Designing an antibody Fv against a large polyvalent protein associated domain-containing protein

The target is a large polyvalent protein associated domain-containing protein, and the sequence may be one domain of it.

Target sequence: MDIHIKIVPHKEQRYNTVGDYWIEDGVIQIRVSEMGNEDYEFLTLDHEIHEIYLCLKRGIKFEDIDKFDMDFEKDRELGLYSFNDEPGDYKEAPYHREHQFASMIEEIVSSEYFR

Starting Fv, heavy chain then light chain, each numbered sequentially from 1: VH: QVQLVQSGAEVKKPGSSVKVSCKASGYLLFKSLLHWVRQAPGQGLEWIGYILPFLRESEYNQKFKDKATITADESTNTAYMELSSLRSEDTAVYYCARPETKTSYWGQGTLVTVSS VL: DIQMTQSPSTLSASVGDRVTITCSASSSLEVVHWYQQKPGKAPKLLIYTTNKLQSGVPARFSGSGSGTEFTLTISSLQPDDFATYYCHQFSDYTTTFGQGTKVEVK

Co-folded model of the target and the binder:
Amino acid sequence: MDIHIKIVPHKEQRYNTVGDYWIEDGVIQIRVSEMGNEDYEFLTLDHEIHEIYLCLKRGIKFEDIDKFDMDFEKDRELGLYSFNDEPGDYKEAPYHREHQFASMIEEIVSSEYFR
Amino acid sequence: QVQLVQSGAEVKKPGSSVKVSCKASGYLLFKSLLHWVRQAPGQGLEWIGYILPFLRESEYNQKFKDKATITADESTNTAYMELSSLRSEDTAVYYCARPETKTSYWGQGTLVTVSS
Amino acid sequence: DIQMTQSPSTLSASVGDRVTITCSASSSLEVVHWYQQKPGKAPKLLIYTTNKLQSGVPARFSGSGSGTEFTLTISSLQPDDFATYYCHQFSDYTTTFGQGTKVEVK
Repeated sequence: MDIHIKIVPHKEQRYNTVGDYWIEDGVIQIRVSEMGNEDYEFLTLDHEIHEIYLCLKRGIKFEDIDKFDMDFEKDRELGLYSFNDEPGDYKEAPYHREHQFASMIEEIVSSEYFR
Repeated sequence: QVQLVQSGAEVKKPGSSVKVSCKASGYLLFKSLLHWVRQAPGQGLEWIGYILPFLRESEYNQKFKDKATITADESTNTAYMELSSLRSEDTAVYYCARPETKTSYWGQGTLVTVSS
Repeated sequence: DIQMTQSPSTLSASVGDRVTITCSASSSLEVVHWYQQKPGKAPKLLIYTTNKLQSGVPARFSGSGSGTEFTLTISSLQPDDFATYYCHQFSDYTTTFGQGTKVEVK
């Protein structure tokens, strides 16, 4: 299993998110937005890695995640959601369970990073 | 358990400045959009501007562009709004707010009174 | 630069009355949100996405509308409903409130 991780300018993300992932030619691609603070960049990465593996374990297809997220972002552009709303927090998200767990890990790790 | 706690009431003279703080708990301010809103006595809600700290990005309602400066300190999880060249019409309650569609979190408000 | 205008600015009503508040937007909107504010307190979200009630909001509240015209309706006004109501929208990272409608005792 190959995983490629890049920290990129936020404007280079596929859509308005700080962390994103997909599969490309059998390689898991992860993109984390530049934040000018490595602790926040690694915190985002911690979230994505745990979410990705849990999705793989449950057999959730990344294209189903992408479809839900892109539909959510279109609705956000229409004013249905604020910037602070995350698609994975909604029970309708195919990866809702995995997102909730990854968010708990992120919270635990943040207490150590920002002690 | 998201909470926004603002600094206390201020009494200021015309021509001075004030800096209102908004400390966030239960989430990381750095990655979130935070708004500032004011309400003059007997008046409605006016949007002042926002900050999105990780992009170092602030934008203001045109009315407040030369009045307000919004900043954030990621190390203390605290946002600030500074009002300059205070006048009596700047007397208001100032709120910080973190909107989400199904809920909205507001600070308790900070009364800024500008009088001679 | 979306402007939102509420009508009326003040409304005198009695308990049991049907109350309707209108919000007109300067540009077409997909949705609006409604806040309730009582004196000395921060605003509280009442209705989101035009017609969906926030948790704990009584069923006498309803919202409707599309395009540039939106309404908030209280089917039978109760004593707890005397307050100021604001329509609200998100646009990118910005937001706009209507000027407010005060519902007061007749």

Everything below, structures and rankings alike, comes from computed prediction; nothing has been measured at the bench.

1. Trial 1 takes the starting design as the template and combines heavy-chain Leu28→Val + Leu52→Tyr + Arg56→Phe. Leu28, in CDR-H1, lies against the target's Tyr40 and Phe114. In CDR-H2, Leu52 rests on the target's Phe83, while Arg56 only grazes Met35 and Gly36. The triple mutant is inferior by the score, so the template stays unchanged. Val28 now makes only marginal contact with the target's Ser110, Tyr52 still reaches Phe83, and Phe56 finds no lasting partner. Nearby, heavy-chain Lys31 loses its contact with Tyr40. Valine is shorter than leucine, which probably costs some hydrophobic contact, but the three mutations cannot be separated here.

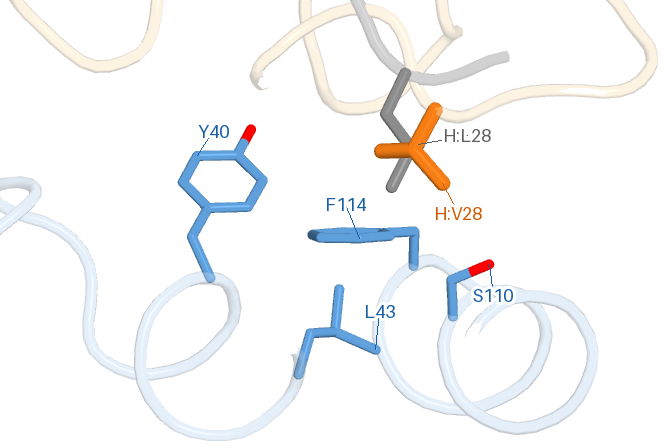
Heavy-chain Leu28→Val with the target's Tyr40, Leu43, Ser110 and Phe114; the old side chain is gray, the new one orange and the target's residues blue. Throughout, dashed lines are the polar contacts of just the one model drawn; some don't hold up in repeat predictions, and the text doesn't count them.

2. Trial 2 makes one mutation, heavy-chain Phe30→Ile in CDR-H1. Phe30 sits against the target's Met35, Asn37 and Tyr40. By the score the mutant is level with the template, which is kept. Ile30 holds on to Tyr40 but lets go of Met35 and Asn37, while framework residue Glu74 of the heavy chain picks up new contacts with Tyr40. Isoleucine is still hydrophobic, and that may be enough to offset the lost aromatic ring.

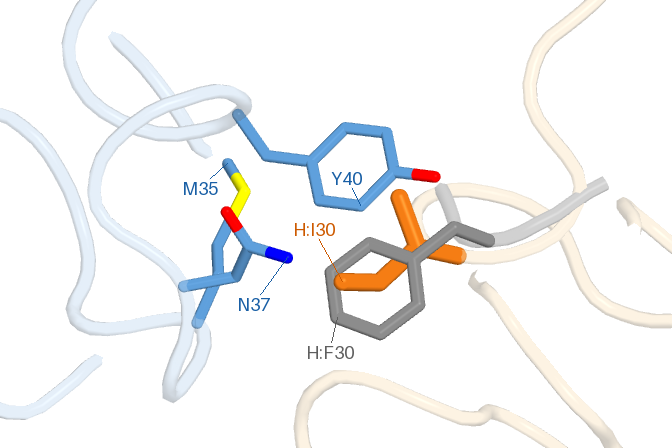
Heavy-chain Phe30→Ile with the target's Met35, Asn37 and Tyr40.

3. Trial 3 returns to the same position with heavy-chain Phe30→Arg, putting a long, positively charged side chain where the phenylalanine touches Met35, Asn37 and Tyr40. This one is far inferior by the score, and the template carries on without it. The model cannot place the mutant reliably against the target, so there are no new contacts to interpret. A plausible reading is that a charged group is a poor substitute for a hydrophobic one here, since isoleucine at this position holds level.

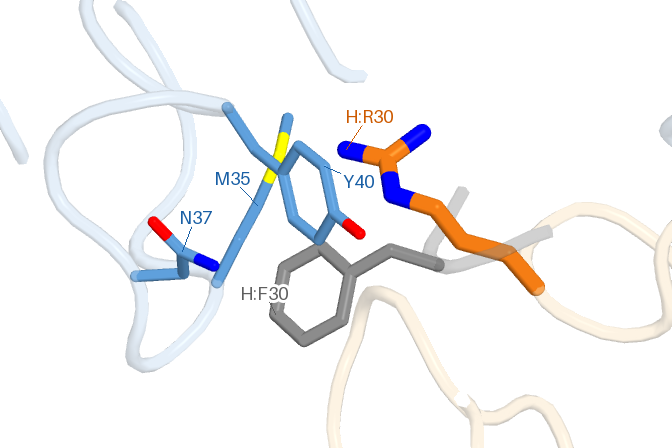
Heavy-chain Phe30→Arg with the target's Met35, Asn37 and Tyr40.

4. Trial 4 joins heavy-chain Leu52→His + light-chain Thr49→Val + light-chain Tyr93→Asp. Leu52 covers the target's Phe83. Thr49, in CDR-L2, comes only marginally near Leu80. Tyr93, in CDR-L3, hydrogen-bonds to Asn16 and also lies on Phe83. The combination is inferior by the score and is dropped. His52 keeps only a slight contact with Phe83, Val49 does no more than the threonine did, and Asp93 has no lasting contact at all. Two side chains thus loosen their hold on Phe83 together, which likely hurts, although heavy-chain Pro53 moves onto that residue. The trial cannot say which mutation matters most.

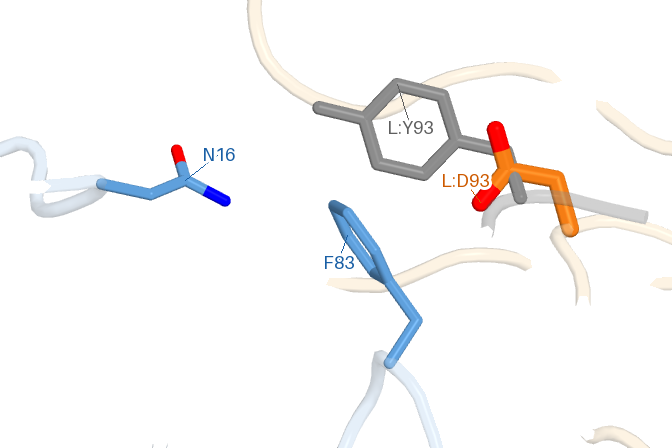
Light-chain Tyr93→Asp with the target's Asn16 and Phe83.

5. Trial 5 tests light-chain Phe90→Glu in CDR-L3, where the phenylalanine packs against the target's Ser82. The result is about equal by the score, and the template keeps its phenylalanine. Glu90 replaces the packing with a hydrogen bond to Ser82. Serine is polar, so a side chain that can hydrogen-bond to it is a reasonable stand-in for one that merely covers it. Some contacts elsewhere shift as well, including the loss of light-chain Glu30's contact with Leu80.

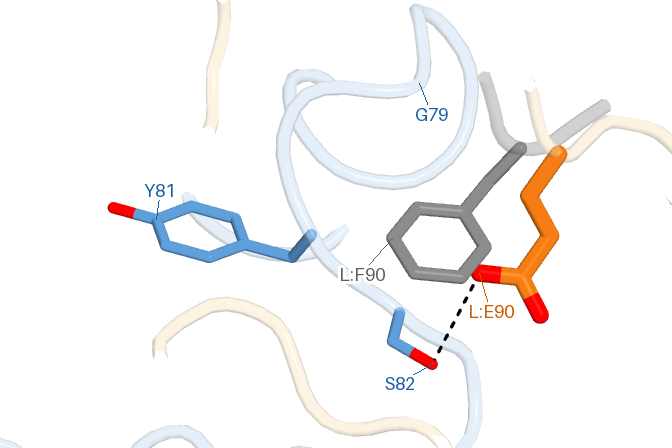
Light-chain Phe90→Glu with the target's Gly79, Tyr81 and Ser82.

6. Trial 6 takes light-chain Tyr93→Asp by itself. The tyrosine again starts with its hydrogen bond to the target's Asn16 and its packing on Phe83. Alone, the mutation leaves the design level by the score, and the template stands. Asp93 gives up the bond to Asn16 yet remains in contact with Phe83. The tyrosine therefore seems dispensable in this setting, and the weaker result of trial 4 probably needs one or both of its other mutations.

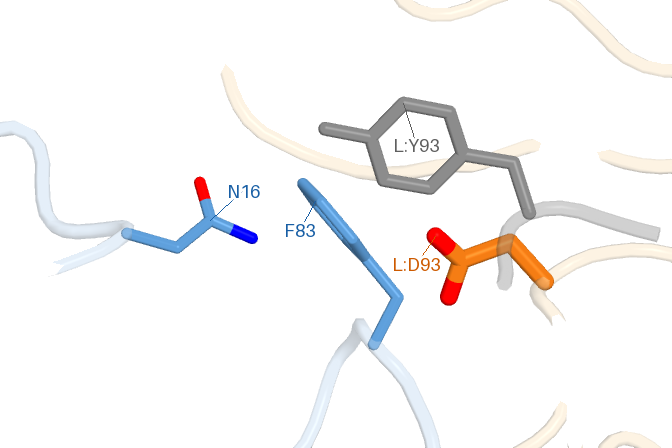
Light-chain Tyr93→Asp with the target's Asn16 and Phe83.

7. Trial 7 goes back to CDR-L3 with light-chain Phe90→Ser, swapping the large ring on the target's Ser82 for a very small polar side chain. The mutant is inferior by the score and is not carried forward. Ser90 makes no lasting contact with the target. Glutamate at this position still engages Ser82 and holds level, so the likely problem is a side chain too small to reach, rather than the loss of the aromatic ring as such.

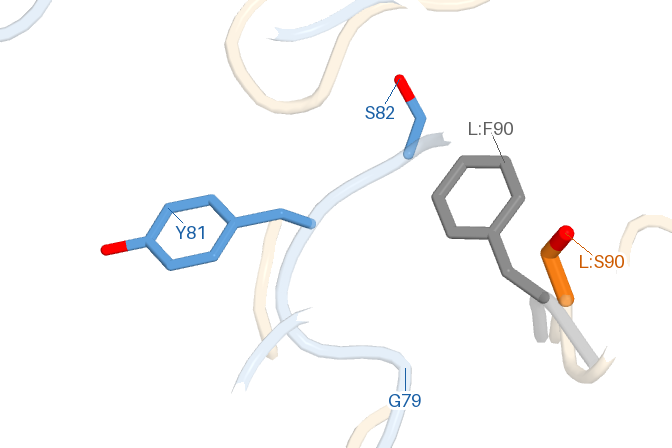
Light-chain Phe90→Ser with the target's Gly79, Tyr81 and Ser82.

8. Trial 8 enlarges a CDR-H1 residue, heavy-chain Leu28→Tyr. The leucine touches the target's Tyr40 and Phe114. The outcome is a tie by the score, and the template still has Leu28. Tyr28 keeps both contacts and adds Ser110, which it both packs against and hydrogen-bonds. The extra contacts bring no predicted gain, and the contact picture does not show why.

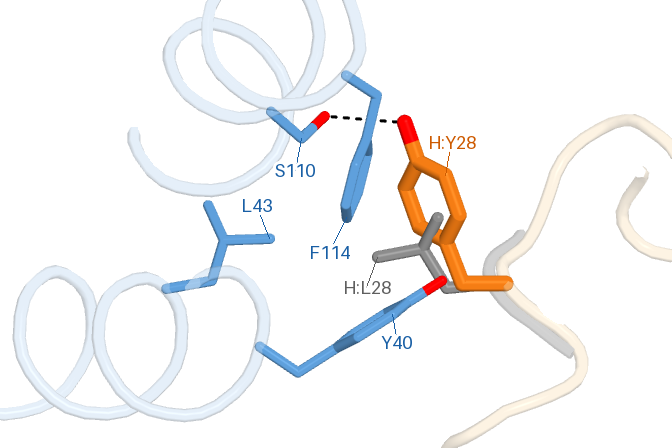
Heavy-chain Leu28→Tyr with the target's Tyr40, Leu43, Ser110 and Phe114.

9. Trial 9 combines heavy-chain Ser32→Ala + heavy-chain Leu33→Ile + light-chain Phe90→Val. In CDR-H1, Ser32 scarcely meets the target's Asn84, while Leu33 packs on Phe83 and its backbone hydrogen-bonds to Asn84. Phe90 covers Ser82. Together the three are inferior by the score, leaving the template as it was. Ala32 and Ile33 reproduce the contacts of the residues they replace, but Val90 leaves Ser82 and only brushes Gly79. That shortfall at position 90 fits what serine does there, though the trial does not isolate it.

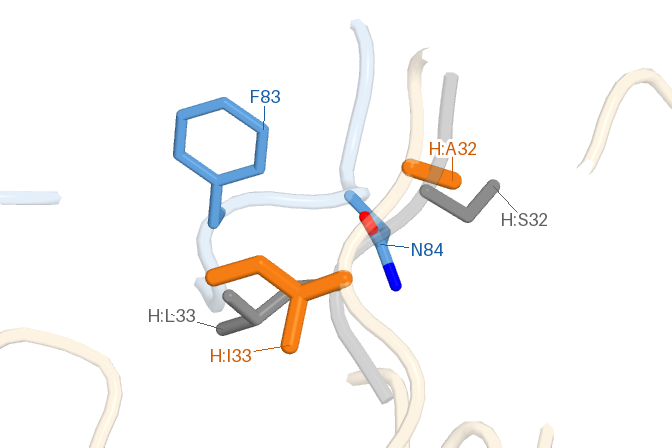
Heavy-chain Ser32→Ala and Leu33→Ile with the target's Phe83 and Asn84.

10. Trial 10 is light-chain Glu30→Val in CDR-L1. The glutamate lies along the target's Leu78 and Leu80. By the score the change is neutral, and the template retains Glu30. Val30 stays on Leu78 but no longer packs on Leu80. Removing the charge suits two leucines in principle, while the shorter side chain covers less, and these effects may cancel.

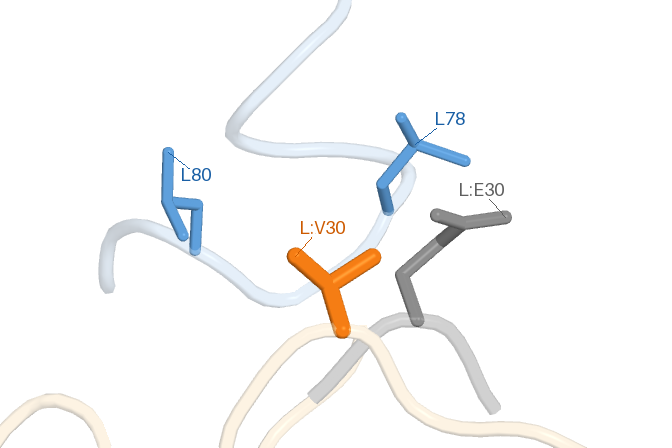
Light-chain Glu30→Val with the target's Leu78 and Leu80.

11. Trial 11 trims heavy-chain Leu52→Val in CDR-H2, where the leucine rests on the target's Phe83. The two designs are indistinguishable by the score, and the template is not altered. Val52 still packs on Phe83. A slightly smaller aliphatic side chain apparently satisfies this aromatic neighbor just as well.

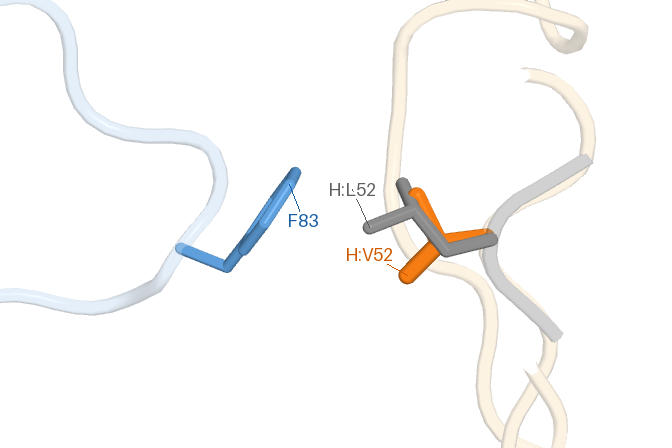
Heavy-chain Leu52→Val with the target's Phe83.

12. Trial 12 reverses a charge with light-chain Glu30→Lys, again at the CDR-L1 residue that lies on the target's Leu78 and Leu80. The score puts it on a par with the template, which continues as before. Lys30 keeps both leucine contacts. Since those neighbors are uncharged, the sign of the charge probably matters little, and the contact likely comes from the side chain's carbon portion.

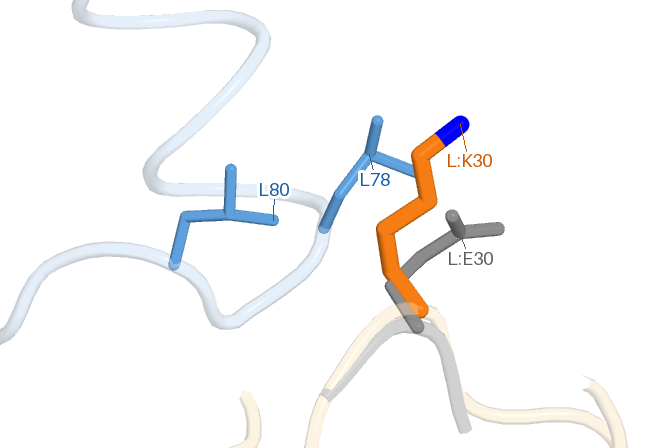
Light-chain Glu30→Lys with the target's Leu78 and Leu80.

13. Trial 13 introduces heavy-chain Ser32→Tyr in CDR-H1, at a serine that makes only slight contact with the target's Asn84. The mutant is superior by the score, and Tyr32 enters the template. It packs on Asn84 and hydrogen-bonds to Glu86. Next to it, heavy-chain Lys31 forms a salt bridge with Glu86, while its contact with Tyr40 disappears. The probable reason is that tyrosine offers both size and a polar hydroxyl where serine is too small to do much.

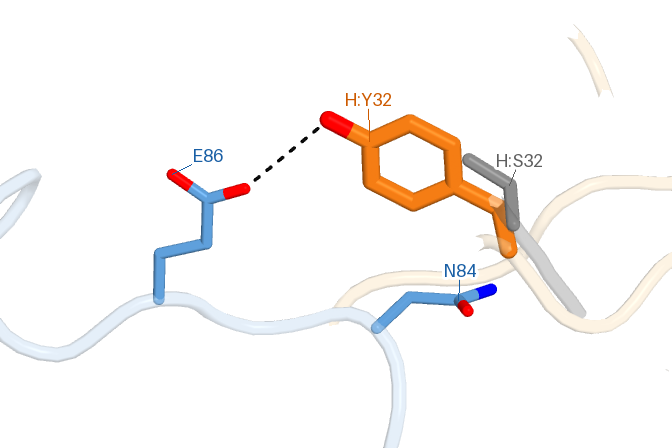
Heavy-chain Ser32→Tyr with the target's Asn84 and Glu86.

14. Trial 14 builds on that template with heavy-chain Pro99→Phe in CDR-H3. The proline's role is played by its backbone, which hydrogen-bonds to the target's Ser82 and Asn84. The new version is superior by the score, so the template now carries Tyr32 and Phe99. Phe99 keeps the same backbone hydrogen bonds, and its side chain adds no listed contact with the target; neighboring Glu100 even loses its packing on Asn84. The contacts do not explain the gain.

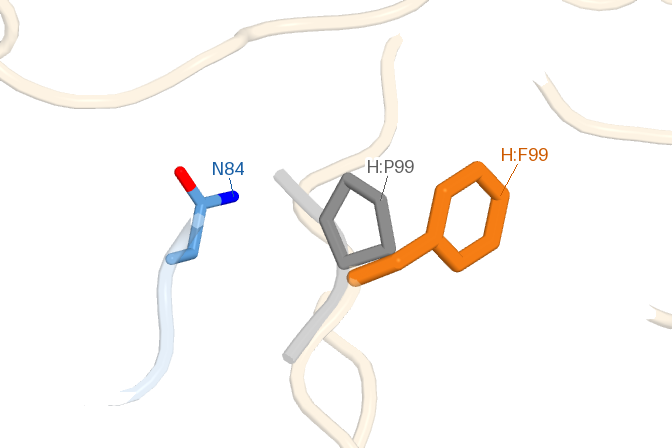
Heavy-chain Pro99→Phe with the target's Asn84.

15. Trial 15 brings together heavy-chain Leu28→Ile + Phe54→Tyr + Glu100→Asn. Leu28 touches the target's Tyr40 and Phe114. Phe54, in CDR-H2, packs on His10, Val18 and Met35. Glu100, in CDR-H3, sits near Asp85, which has the same negative charge. The triple mutant matches the template by the score and is not adopted. Ile28 shifts to Glu106, Glu107 and Ser110, Tyr54 touches Val18 and Tyr40, and Asn100 hydrogen-bonds to Asp85. Asparagine removes a likely repulsion, but losses such as heavy-chain Leu55's contact with His10 may offset it.

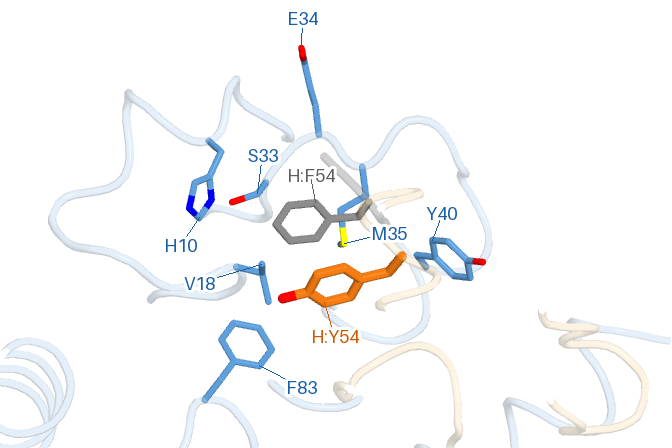
Heavy-chain Phe54→Tyr with the target's His10, Val18, Ser33, Glu34, Met35, Tyr40 and Phe83.

16. Trial 16 shortens light-chain Val31→Ala in CDR-L1. The valine packs on the target's Leu80. The score shows no real difference, and Val31 remains in the template. Ala31 has only faint contact with Gly79 and Leu80. One small hydrophobic contact at this spot seems to contribute little to the prediction.

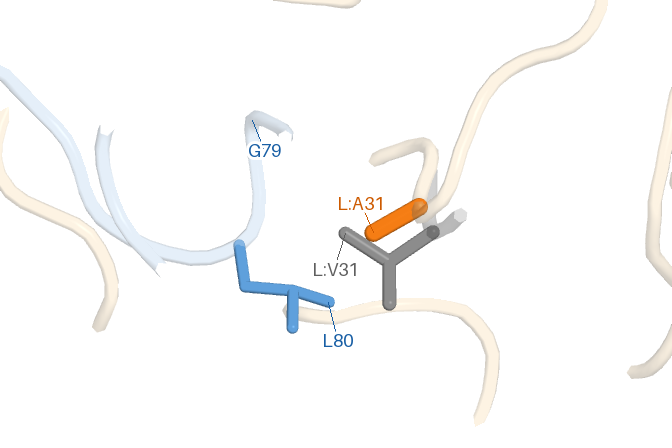
Light-chain Val31→Ala with the target's Gly79 and Leu80.

17. Trial 17 cuts back heavy-chain Leu33→Ala in CDR-H1. The leucine's side chain packs on the target's Phe83 and its backbone hydrogen-bonds to Asn84. The mutant is inferior by the score, and the template keeps Leu33. Ala33 preserves the backbone hydrogen bond but loses Phe83, and the salt bridge between heavy-chain Lys31 and Glu86 goes too. Alanine is probably too small to cover the phenylalanine.

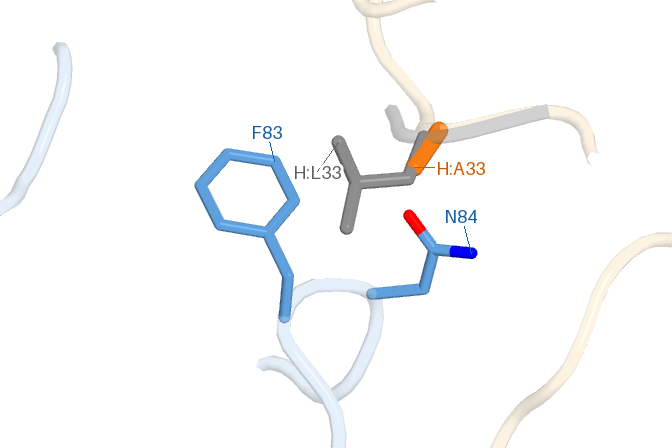
Heavy-chain Leu33→Ala with the target's Phe83 and Asn84.

18. Trial 18 merges heavy-chain Phe54→Asn + heavy-chain Arg98→Lys + light-chain Ser91→Lys. Phe54 packs on the target's His10, Val18 and Met35, Arg98 in CDR-H3 hardly meets Asn84, and Ser91 in CDR-L3 has no lasting contact. The set is superior by the score, and all three mutations join the template. Asn54 touches Met35 and Tyr40, Lys98 packs on Asn84, and Lys91 reaches Leu78 and Gly79. The longer side chain at light-chain position 91 plausibly helps by filling an idle spot, but no trial separates the three.

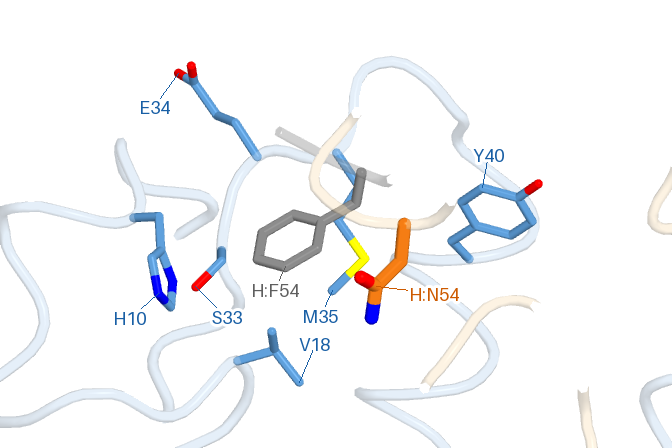
Heavy-chain Phe54→Asn with the target's His10, Val18, Ser33, Glu34, Met35 and Tyr40.

The last template is the overall best, far superior to the starting design by the score. It carries heavy-chain Ser32→Tyr, Phe54→Asn, Arg98→Lys and Pro99→Phe, plus light-chain Ser91→Lys.

Final Fv, heavy chain then light chain: VH: QVQLVQSGAEVKKPGSSVKVSCKASGYLLFKYLLHWVRQAPGQGLEWIGYILPNLRESEYNQKFKDKATITADESTNTAYMELSSLRSEDTAVYYCAKFETKTSYWGQGTLVTVSS VL: DIQMTQSPSTLSASVGDRVTITCSASSSLEVVHWYQQKPGKAPKLLIYTTNKLQSGVPARFSGSGSGTEFTLTISSLQPDDFATYYCHQFKDYTTTFGQGTKVEVK

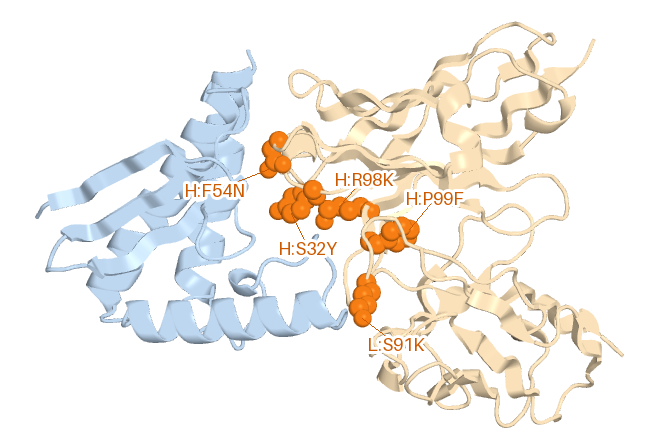
The whole final complex, with the target pale blue, the binder pale orange and the side chains that differ from the start shown as orange spheres.

What this target wants from a binder, as far as the predictions go, is a heavy chain that does most of the work. They favor a leucine at heavy-chain position 33, large enough to cover the target's Phe83; alanine is too small, and isoleucine has been seen only within an inferior combination. Position 52 faces the same phenylalanine and accepts leucine or valine, while tyrosine and histidine appear only in inferior combinations. Position 30 favors a hydrophobic side chain near Tyr40, and arginine is the clearest thing to avoid. Position 32 rewards tyrosine, which can engage Asn84 and Glu86. Lys31 beside it suits the acidic Glu86 and Glu106, although no trial changes it.

In CDR-H3, phenylalanine at position 99 is favored for reasons the contacts leave open, and the backbone hydrogen bonds to Ser82 and Asn84 persist with it. Position 54 does not require a large aromatic, since asparagine belongs to a superior combination. Lys98 and light-chain Lys91 share that credit, so their separate value is unknown.

On the light chain, position 90 needs a side chain that reaches Ser82: phenylalanine and glutamate both do, while serine falls short. Positions 30, 31 and 93 tolerate the single changes tried, which makes them reasonable places to adjust other properties. The general advice the predictions favor is to keep Phe83 covered, put polar or positive groups near Glu86, and avoid shrinking side chains that already hold a contact the rest of the interface cannot replace.